Side-chain swaps in a nanobody designed against a bacterial DUF952 domain-containing protein

Target, a bacterial DUF952 domain-containing protein: MATIFHLLPAADWAAAQGMDEYAAESLESEGFIHCSKDHPQVVEVANRLFSGRDDMLVLELDVDRLVSPIKDEAARSGTVYPHIYGMINTDAVIEVLGLTTGEDGQFDALISG

Starting nanobody, numbered sequentially along the chain: QVQLVESGGGVVQPGRSLRLSCAASGFTVSSAIMGWYRQAPGKQRELVARISSGTGKTNYADSVKGRFTISRDNSKNTMYLQMNSLKPEDTAVYYCAARVIGPGYDADDYWGQGTQVTVSS

Predicted structure:
Amino acid sequence: MATIFHLLPAADWAAAQGMDEYAAESLESEGFIHCSKDHPQVVEVANRLFSGRDDMLVLELDVDRLVSPIKDEAARSGTVYPHIYGMINTDAVIEVLGLTTGEDGQFDALISG
Amino acid sequence: QVQLVESGGGVVQPGRSLRLSCAASGFTVSSAIMGWYRQAPGKQRELVARISSGTGKTNYADSVKGRFTISRDNSKNTMYLQMNSLKPEDTAVYYCAARVIGPGYDADDYWGQGTQVTVSS
């Protein structure tokens, strides 16, 4: 089973409860929803872009259940990320994960809820 | 165009206070990770205080905890550093910095030009 991961604020996920689909703000502003290929990539993004936040969640998504197309695209750094070109159907969400922090205050792992 | 402009530095006696300001343009301060750094002569630049995007959680270097407070005013798009109980070892050039998140999980770091703080009797 192939999976990809989407990092989002807890409030955005709470607002999507009871809905059939979820659209991150980037869908309108950039044309796609940002994802990560695995746990290490999510943690790197969280530390680089969202350091210090305590309100972030990660959606684990089943690629075979997603109705919108997925395209692997490189950032300026050359790092390749999966991008979802459309909304996320909420029945593709396998699990909602949290982030743990180590003694240095950096994110170090994902944790099952 | 992103710009950061520091102000509020000066020469003060030990035990006194200063408030530094960092006026930002080209982005919203609440959407970026922002911080204050300082560099004393002959030393490496070090983090003083950081404020997260969104919720505004703060983090401080051990050497300034309890004396310095980072904050932001979204209506003025300005970040502040309140520096109380200043010591000679706080003497440095203070820089504001922002990590501005752009498209494609890219981010760019921006720095102000710095403001001198000198604490001496």

All structures and effects described here are computed predictions, and none has been confirmed by experiment.

Design 1 applies S53N/Y105D to the starting nanobody, and predicted binding improves greatly. In CDR3, binder Y105 rests against target H34, V45, L49 and Y81. The smaller D105 keeps the Y81 contact and a backbone hydrogen bond to target R48, and forms hydrogen bonds with target H34 and H83, suggesting that this histidine pair suits a carboxylate better than an aromatic ring. In CDR2, binder S53 only grazes the target, whereas N53 hydrogen-bonds to the backbone of target L49 and, through its own backbone, to target R53. Binder I33 also gains contact with target F50 and S51, and binder R50 bonds to that serine. This comparison alone cannot divide the credit between the swaps. Both enter the template, the best design so far, on which each new design is built.

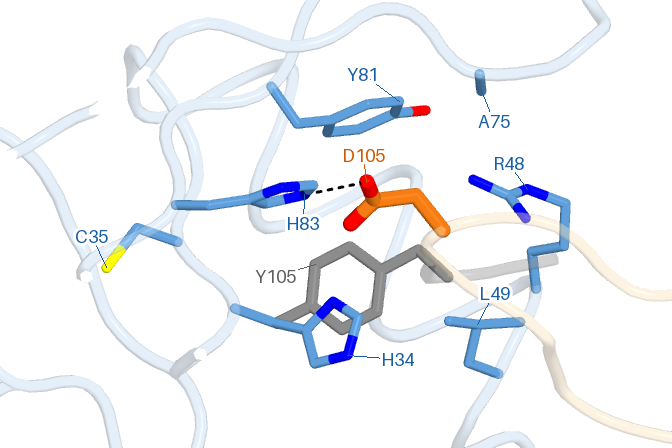
Binder Y105D near target H34, R48, Y81 and H83, with the old side chain in gray, the new one in orange and target residues in blue. Only one of the repeated predictions is pictured each time, with dashes for its possible hydrogen bonds; the text goes by what most predictions agree on, which may be fewer bonds.

Given the reversal D105Y, design 2 is expected to fall short of the template in binding. The tyrosine recovers its packing against target H34, V45 and L49 but gives up the hydrogen bonds to both histidines. Because binder N53 stays in place, this comparison isolates the benefit of the aspartate, whose polar bonds appear to outweigh the broader contact of the ring. The template keeps D105.

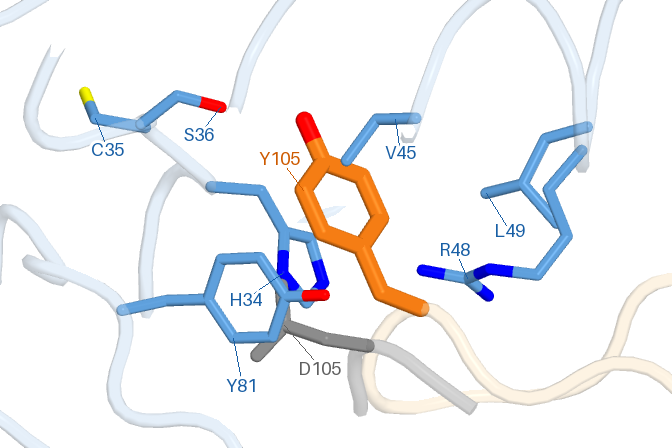
Binder D105Y among target H34, V45, R48, L49 and Y81.

With G104A/D108I in design 3, modelled binding gets much worse. In the template, the backbone of binder G104 hydrogen-bonds to target E30, and binder D108 forms a salt bridge with target R76. The variant cannot be placed reliably on the target, so its contacts are unknown. Isoleucine cannot supply the charge pair and alanine may restrict the CDR3 backbone, but neither swap can be singled out.

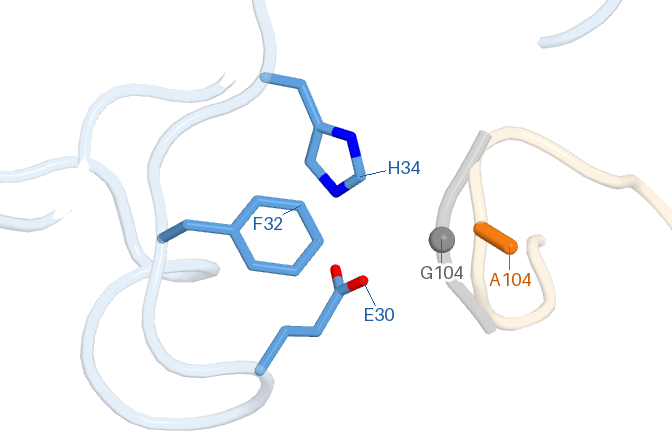
Binder G104A beside target E30, F32 and H34.

In design 4 the swap is I33L, and predicted binding holds about level. Binder I33, in CDR1, lies against target L49, F50 and S51, while leucine only brushes S51. The hydrogen bond from binder R50 to target S51 also disappears. New contacts may compensate, as binder I101 reaches target F50 and binder N53 adds a hydrogen bond to target R53. The template retains I33.

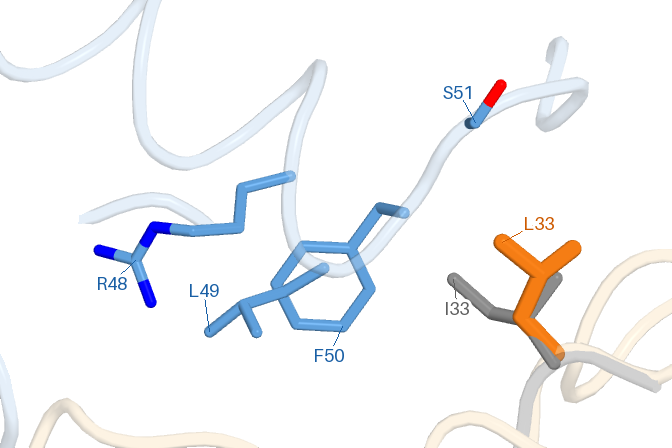
Binder I33L alongside target R48, L49, F50 and S51.

Design 5, carrying D106R, is expected to bind far less well than the template. Binder D106, in CDR3, sits against target R76, hydrogen-bonds to its backbone and pairs with its charge. Arginine remains in contact but loses both polar interactions and brings two positive charges together, which is probably unfavorable. The neighboring binder D105 also loses target Y81 and H83, and binder I33 loses target L49.

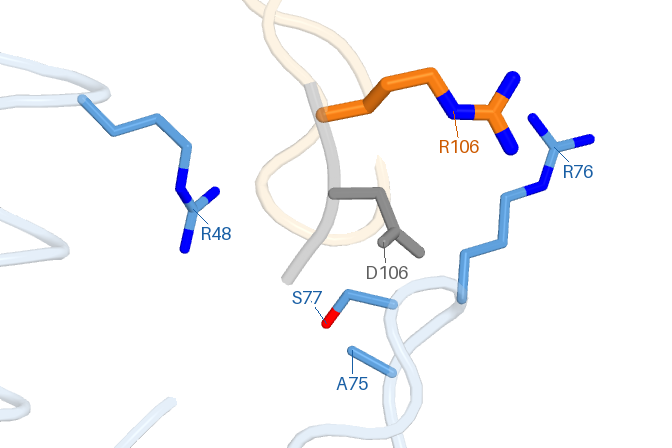
Binder D106R with target R48, A75, R76 and S77.

As for G104L in design 6, computed binding becomes much weaker. Leucine gains a contact with target F32, but the backbone hydrogen bond from binder G104 to target E30 is lost. Glycine takes up little room and allows backbone angles that other residues disfavor, and either property may matter in this part of CDR3. Added contacts from binder N53 to target R53 and from binder D105 to target H34 do not rescue the design.

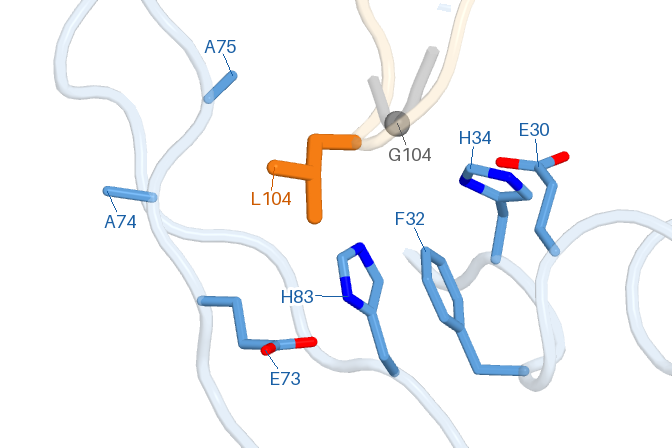
Binder G104L near target E30, F32, H34 and H83.

The swap in design 7 is R50T, and predicted binding improves. Binder R50, in CDR2, hydrogen-bonds to target S51, whereas threonine makes no consistent contact with the target. The contacts therefore do not explain the gain. One possibility is that holding a long, charged side chain at the interface costs more than its hydrogen bond returns. This design becomes the template, adding T50 to N53 and D105.

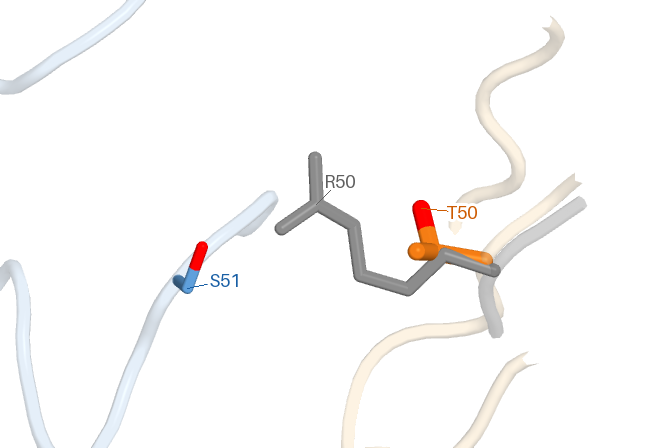
Binder R50T next to target S51.

Given G54E, design 8 is expected to fall far short of the new template. Binder G54, in CDR2, makes only marginal contact with target R53, and the variant has no dependable bound arrangement. Although glutamate might seem a natural partner for that arginine, the loop may need the small size or backbone freedom of glycine more than it needs a charge pair.

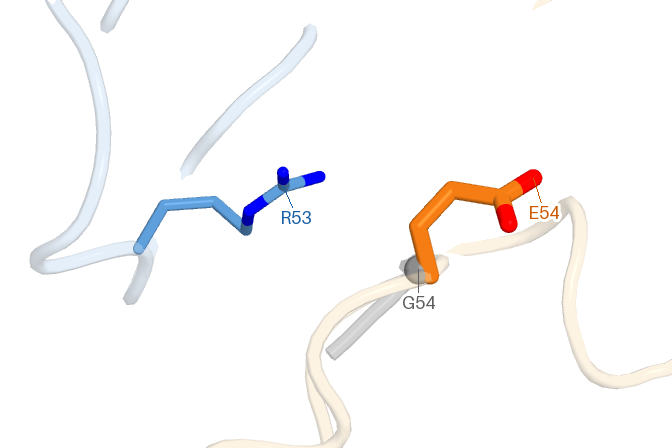
Binder G54E beside target R53, with the variant laid onto the template's pose.

With D105K/D108G in design 9, predicted binding drops sharply. The swaps remove two CDR3 carboxylates, one bonded to target H34 and H83 and the other paired with target R76. The resulting complex is too uncertain for new contacts to be assigned. Lysine cannot accept hydrogen bonds as aspartate does, and glycine has no side chain to offer the arginine, so either change could contribute.

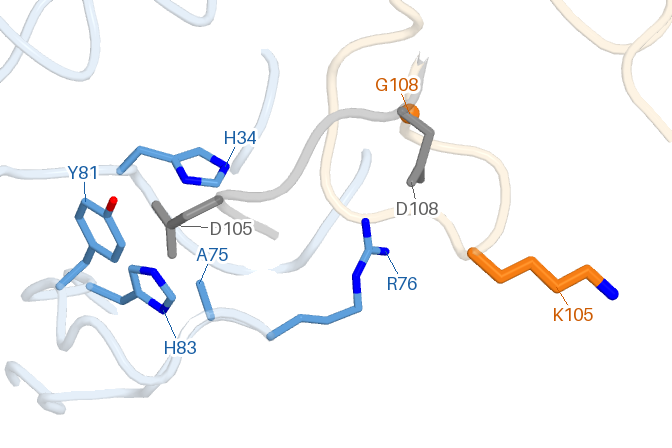
Binder D105K/D108G near target H34, R76, Y81 and H83, with the variant superposed on the template's pose.

Design 10 introduces P103A/D106I, and modelled binding worsens greatly. In the current template, binder P103 only skims target E30, while binder D106 lies against target A75 and R76 and hydrogen-bonds to the R76 backbone. No trustworthy placement emerges for the variant. Losing proline may loosen CDR3, and an isoleucine side chain cannot form hydrogen bonds, but the two effects are not separated here.

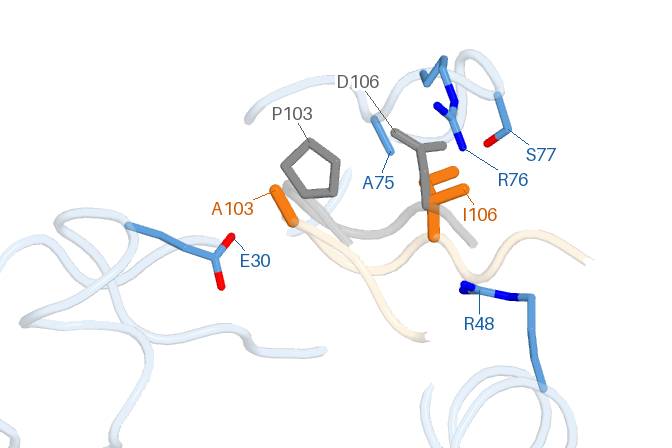
Binder P103A/D106I with target E30, R48, A75 and R76.

Carrying N53Q, design 11 is expected to trail the template by a wide margin. Binder N53 hydrogen-bonds to the backbone of target L49 and engages target R53 through both its side chain and its backbone. Glutamine offers the same amide on a chain one methylene longer, yet the nanobody's position on the target becomes uncertain. This suggests that the site depends on the reach of the side chain as well as its chemistry.

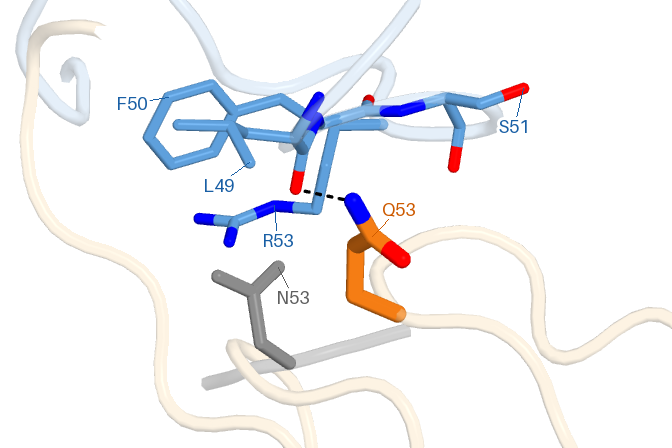
Binder N53Q among target L49, F50, S51 and R53.

When it comes to K57N in design 12, predicted binding stays about where it was. Binder K57, in CDR2, touches target D54 and forms a salt bridge with it. Asparagine instead hydrogen-bonds to D54 and to the backbone of target G52, while binder T55 gains contact with target R53. Neutral hydrogen bonds can apparently stand in for this charge pair. The template keeps K57.

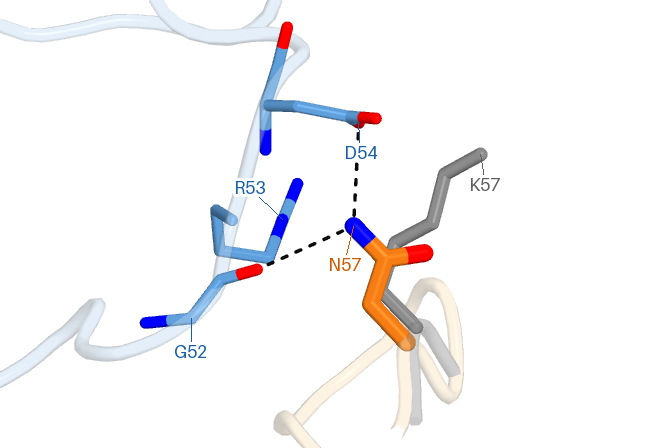
Binder K57N alongside target G52, R53 and D54.

In design 13 the swap is D106L, and computed binding worsens substantially. Leucine still rests on target R76 but loses the hydrogen bond to its backbone and the contact with target A75. As with D106R, binder D105 loses target Y81 and H83. New packing of binder T55 against target R53 and binder P103 against target E30 does not compensate. Since leucine is neutral, charge repulsion alone cannot account for the sensitivity of this position.

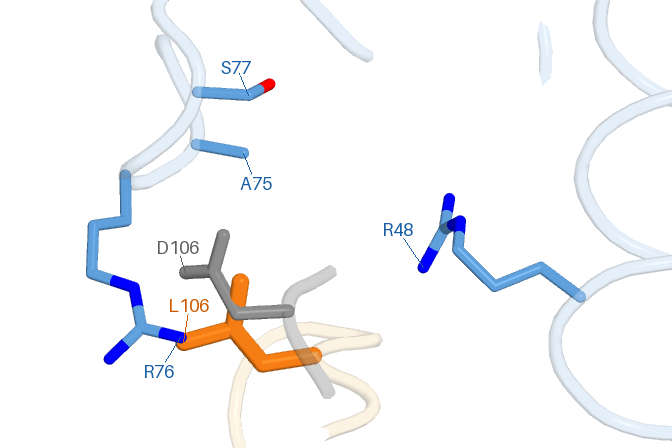
Binder D106L near target R48, A75, R76 and S77.

Given T55D/D105S, design 14 is expected to bind much more weakly than the template. Binder T55, in CDR2, lies just within reach of target R53 and D55, so an aspartate there could meet both opposite and like charge. At binder position 105, serine lacks the charge of aspartate and may be too short to bridge target H34 and H83. The variant yields no reliable complex, leaving both explanations tentative.

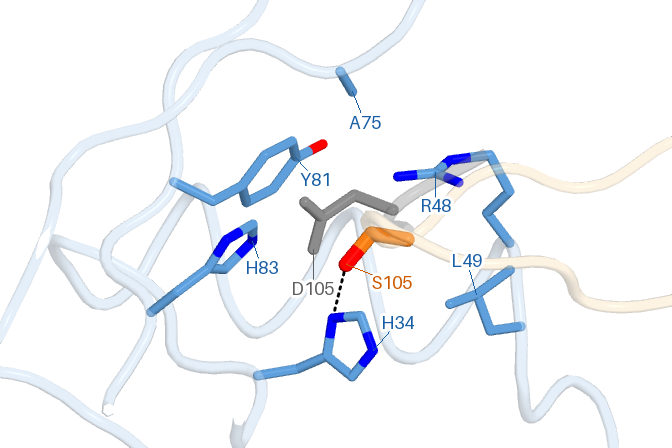
Binder D105S with target H34, R48, Y81 and H83.

With I33L/K57Y in design 15, modelled binding gets far worse. Binder Y57 replaces the salt bridge to target D54 with hydrogen bonds to its side chain and backbone, and leans against target R53 and D55. Binder L33 only grazes target R48 and L49, giving up the packing of isoleucine. Meanwhile, binder S52 loses target R53, and binder N53 loses its backbone-mediated bonds with target L49 and R53. Because I33L alone is tolerated in an earlier template, the bulky tyrosine may be displacing CDR2, although the combination could also be responsible.

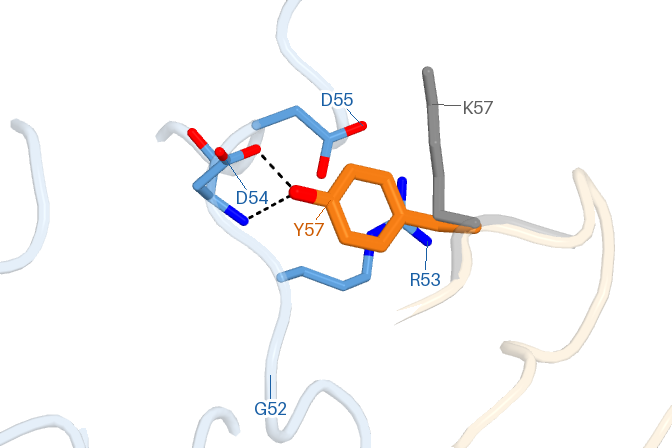
Binder K57Y beside target G52, R53, D54 and D55, with the old binder laid onto the new pose.

Design 16 introduces I101R, and predicted binding worsens. Both the old and the new CDR3 side chain lie against target L49, but the variant loses the backbone hydrogen bond from binder G104 to target E30. A compact hydrophobic residue probably suits the leucine surface better, and accommodating arginine may shift the loop.

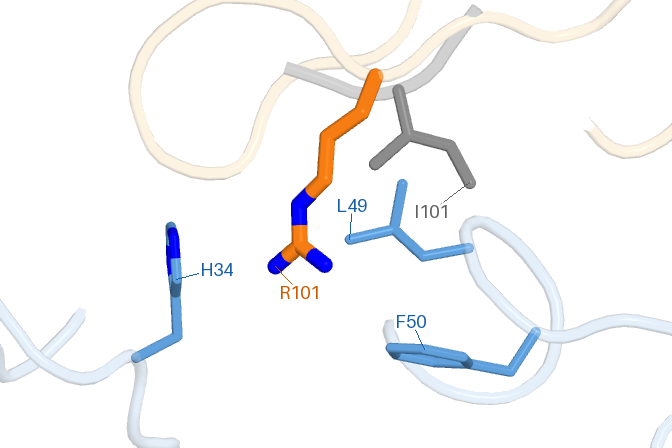
Binder I101R near target H34, L49 and F50.

Design 17, carrying D106W, is expected to fall well below the template in binding. Tryptophan lies against target R76 but lacks the hydrogen bond to its backbone and the contact with target A75. Here binder D105 keeps its partners and even adds packing against target H34. What the arginine, leucine and tryptophan variants share is the loss of a small carboxylate and its bond to the R76 backbone, making that the likeliest common cause.

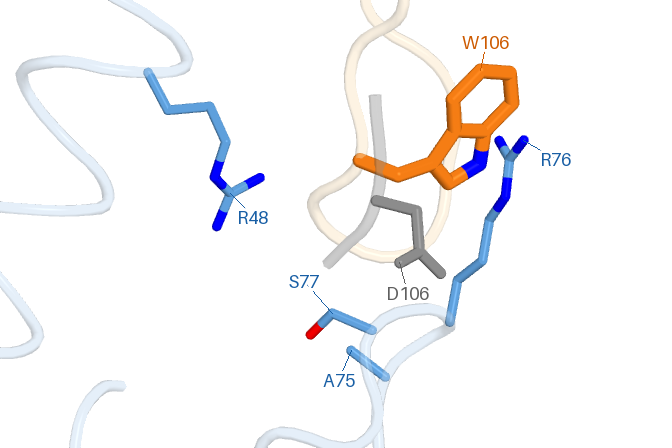
Binder D106W beside target R48, A75, R76 and S77.

As for N53A/G104S in design 18, computed binding declines steeply. Alanine removes the amide through which binder N53 bonds to target L49 and R53, and serine adds a side chain where binder G104 approaches target E30. The variant cannot be positioned with any certainty. Both positions are sensitive to other single swaps, so each may contribute.

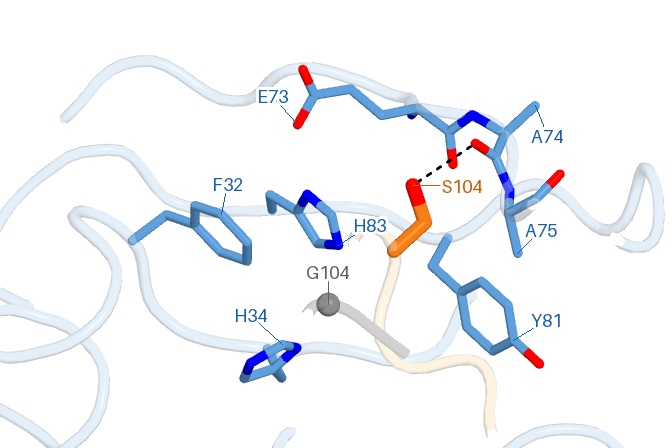
Binder G104S among target F32, H34, A75, Y81 and H83.

The best design overall is design 7, which carries R50T/S53N/Y105D and is predicted to bind far better than the starting nanobody, with a confidently modelled interface.

Its sequence is: QVQLVESGGGVVQPGRSLRLSCAASGFTVSSAIMGWYRQAPGKQRELVATISNGTGKTNYADSVKGRFTISRDNSKNTMYLQMNSLKPEDTAVYYCAARVIGPGDDADDYWGQGTQVTVSS

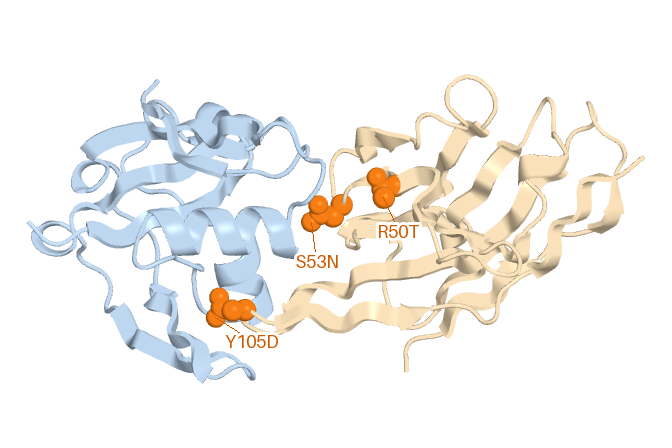
The whole final complex, with the target in pale blue, the binder in pale orange and the side chains changed by R50T/S53N/Y105D as orange spheres.

Against this target, the predictions favor short acidic side chains in CDR3. Binder D105 bridges target H34 and H83 and outperforms tyrosine, while binder D106 bonds to the backbone of target R76 and far outperforms the basic, aliphatic and aromatic replacements tried. Binder D108 pairs with the same arginine, although its contribution is never isolated. The loop also does best with glycine at position 104, beside target E30, and with hydrophobic isoleucine at 101, against target L49.

In the binder's CDR2, the predictions favor asparagine at 53, bonded to target L49 and R53, together with glycine at 54 and threonine over arginine at 50. There is some latitude at binder position 57, where lysine or asparagine can engage target D54, and at 33 in CDR1, where leucine is tolerated as a single swap. The changes to avoid in the binder are replacing D105 or D106, adding bulk at G54 or G104, lengthening N53, placing arginine at 101, and combining L33 with Y57.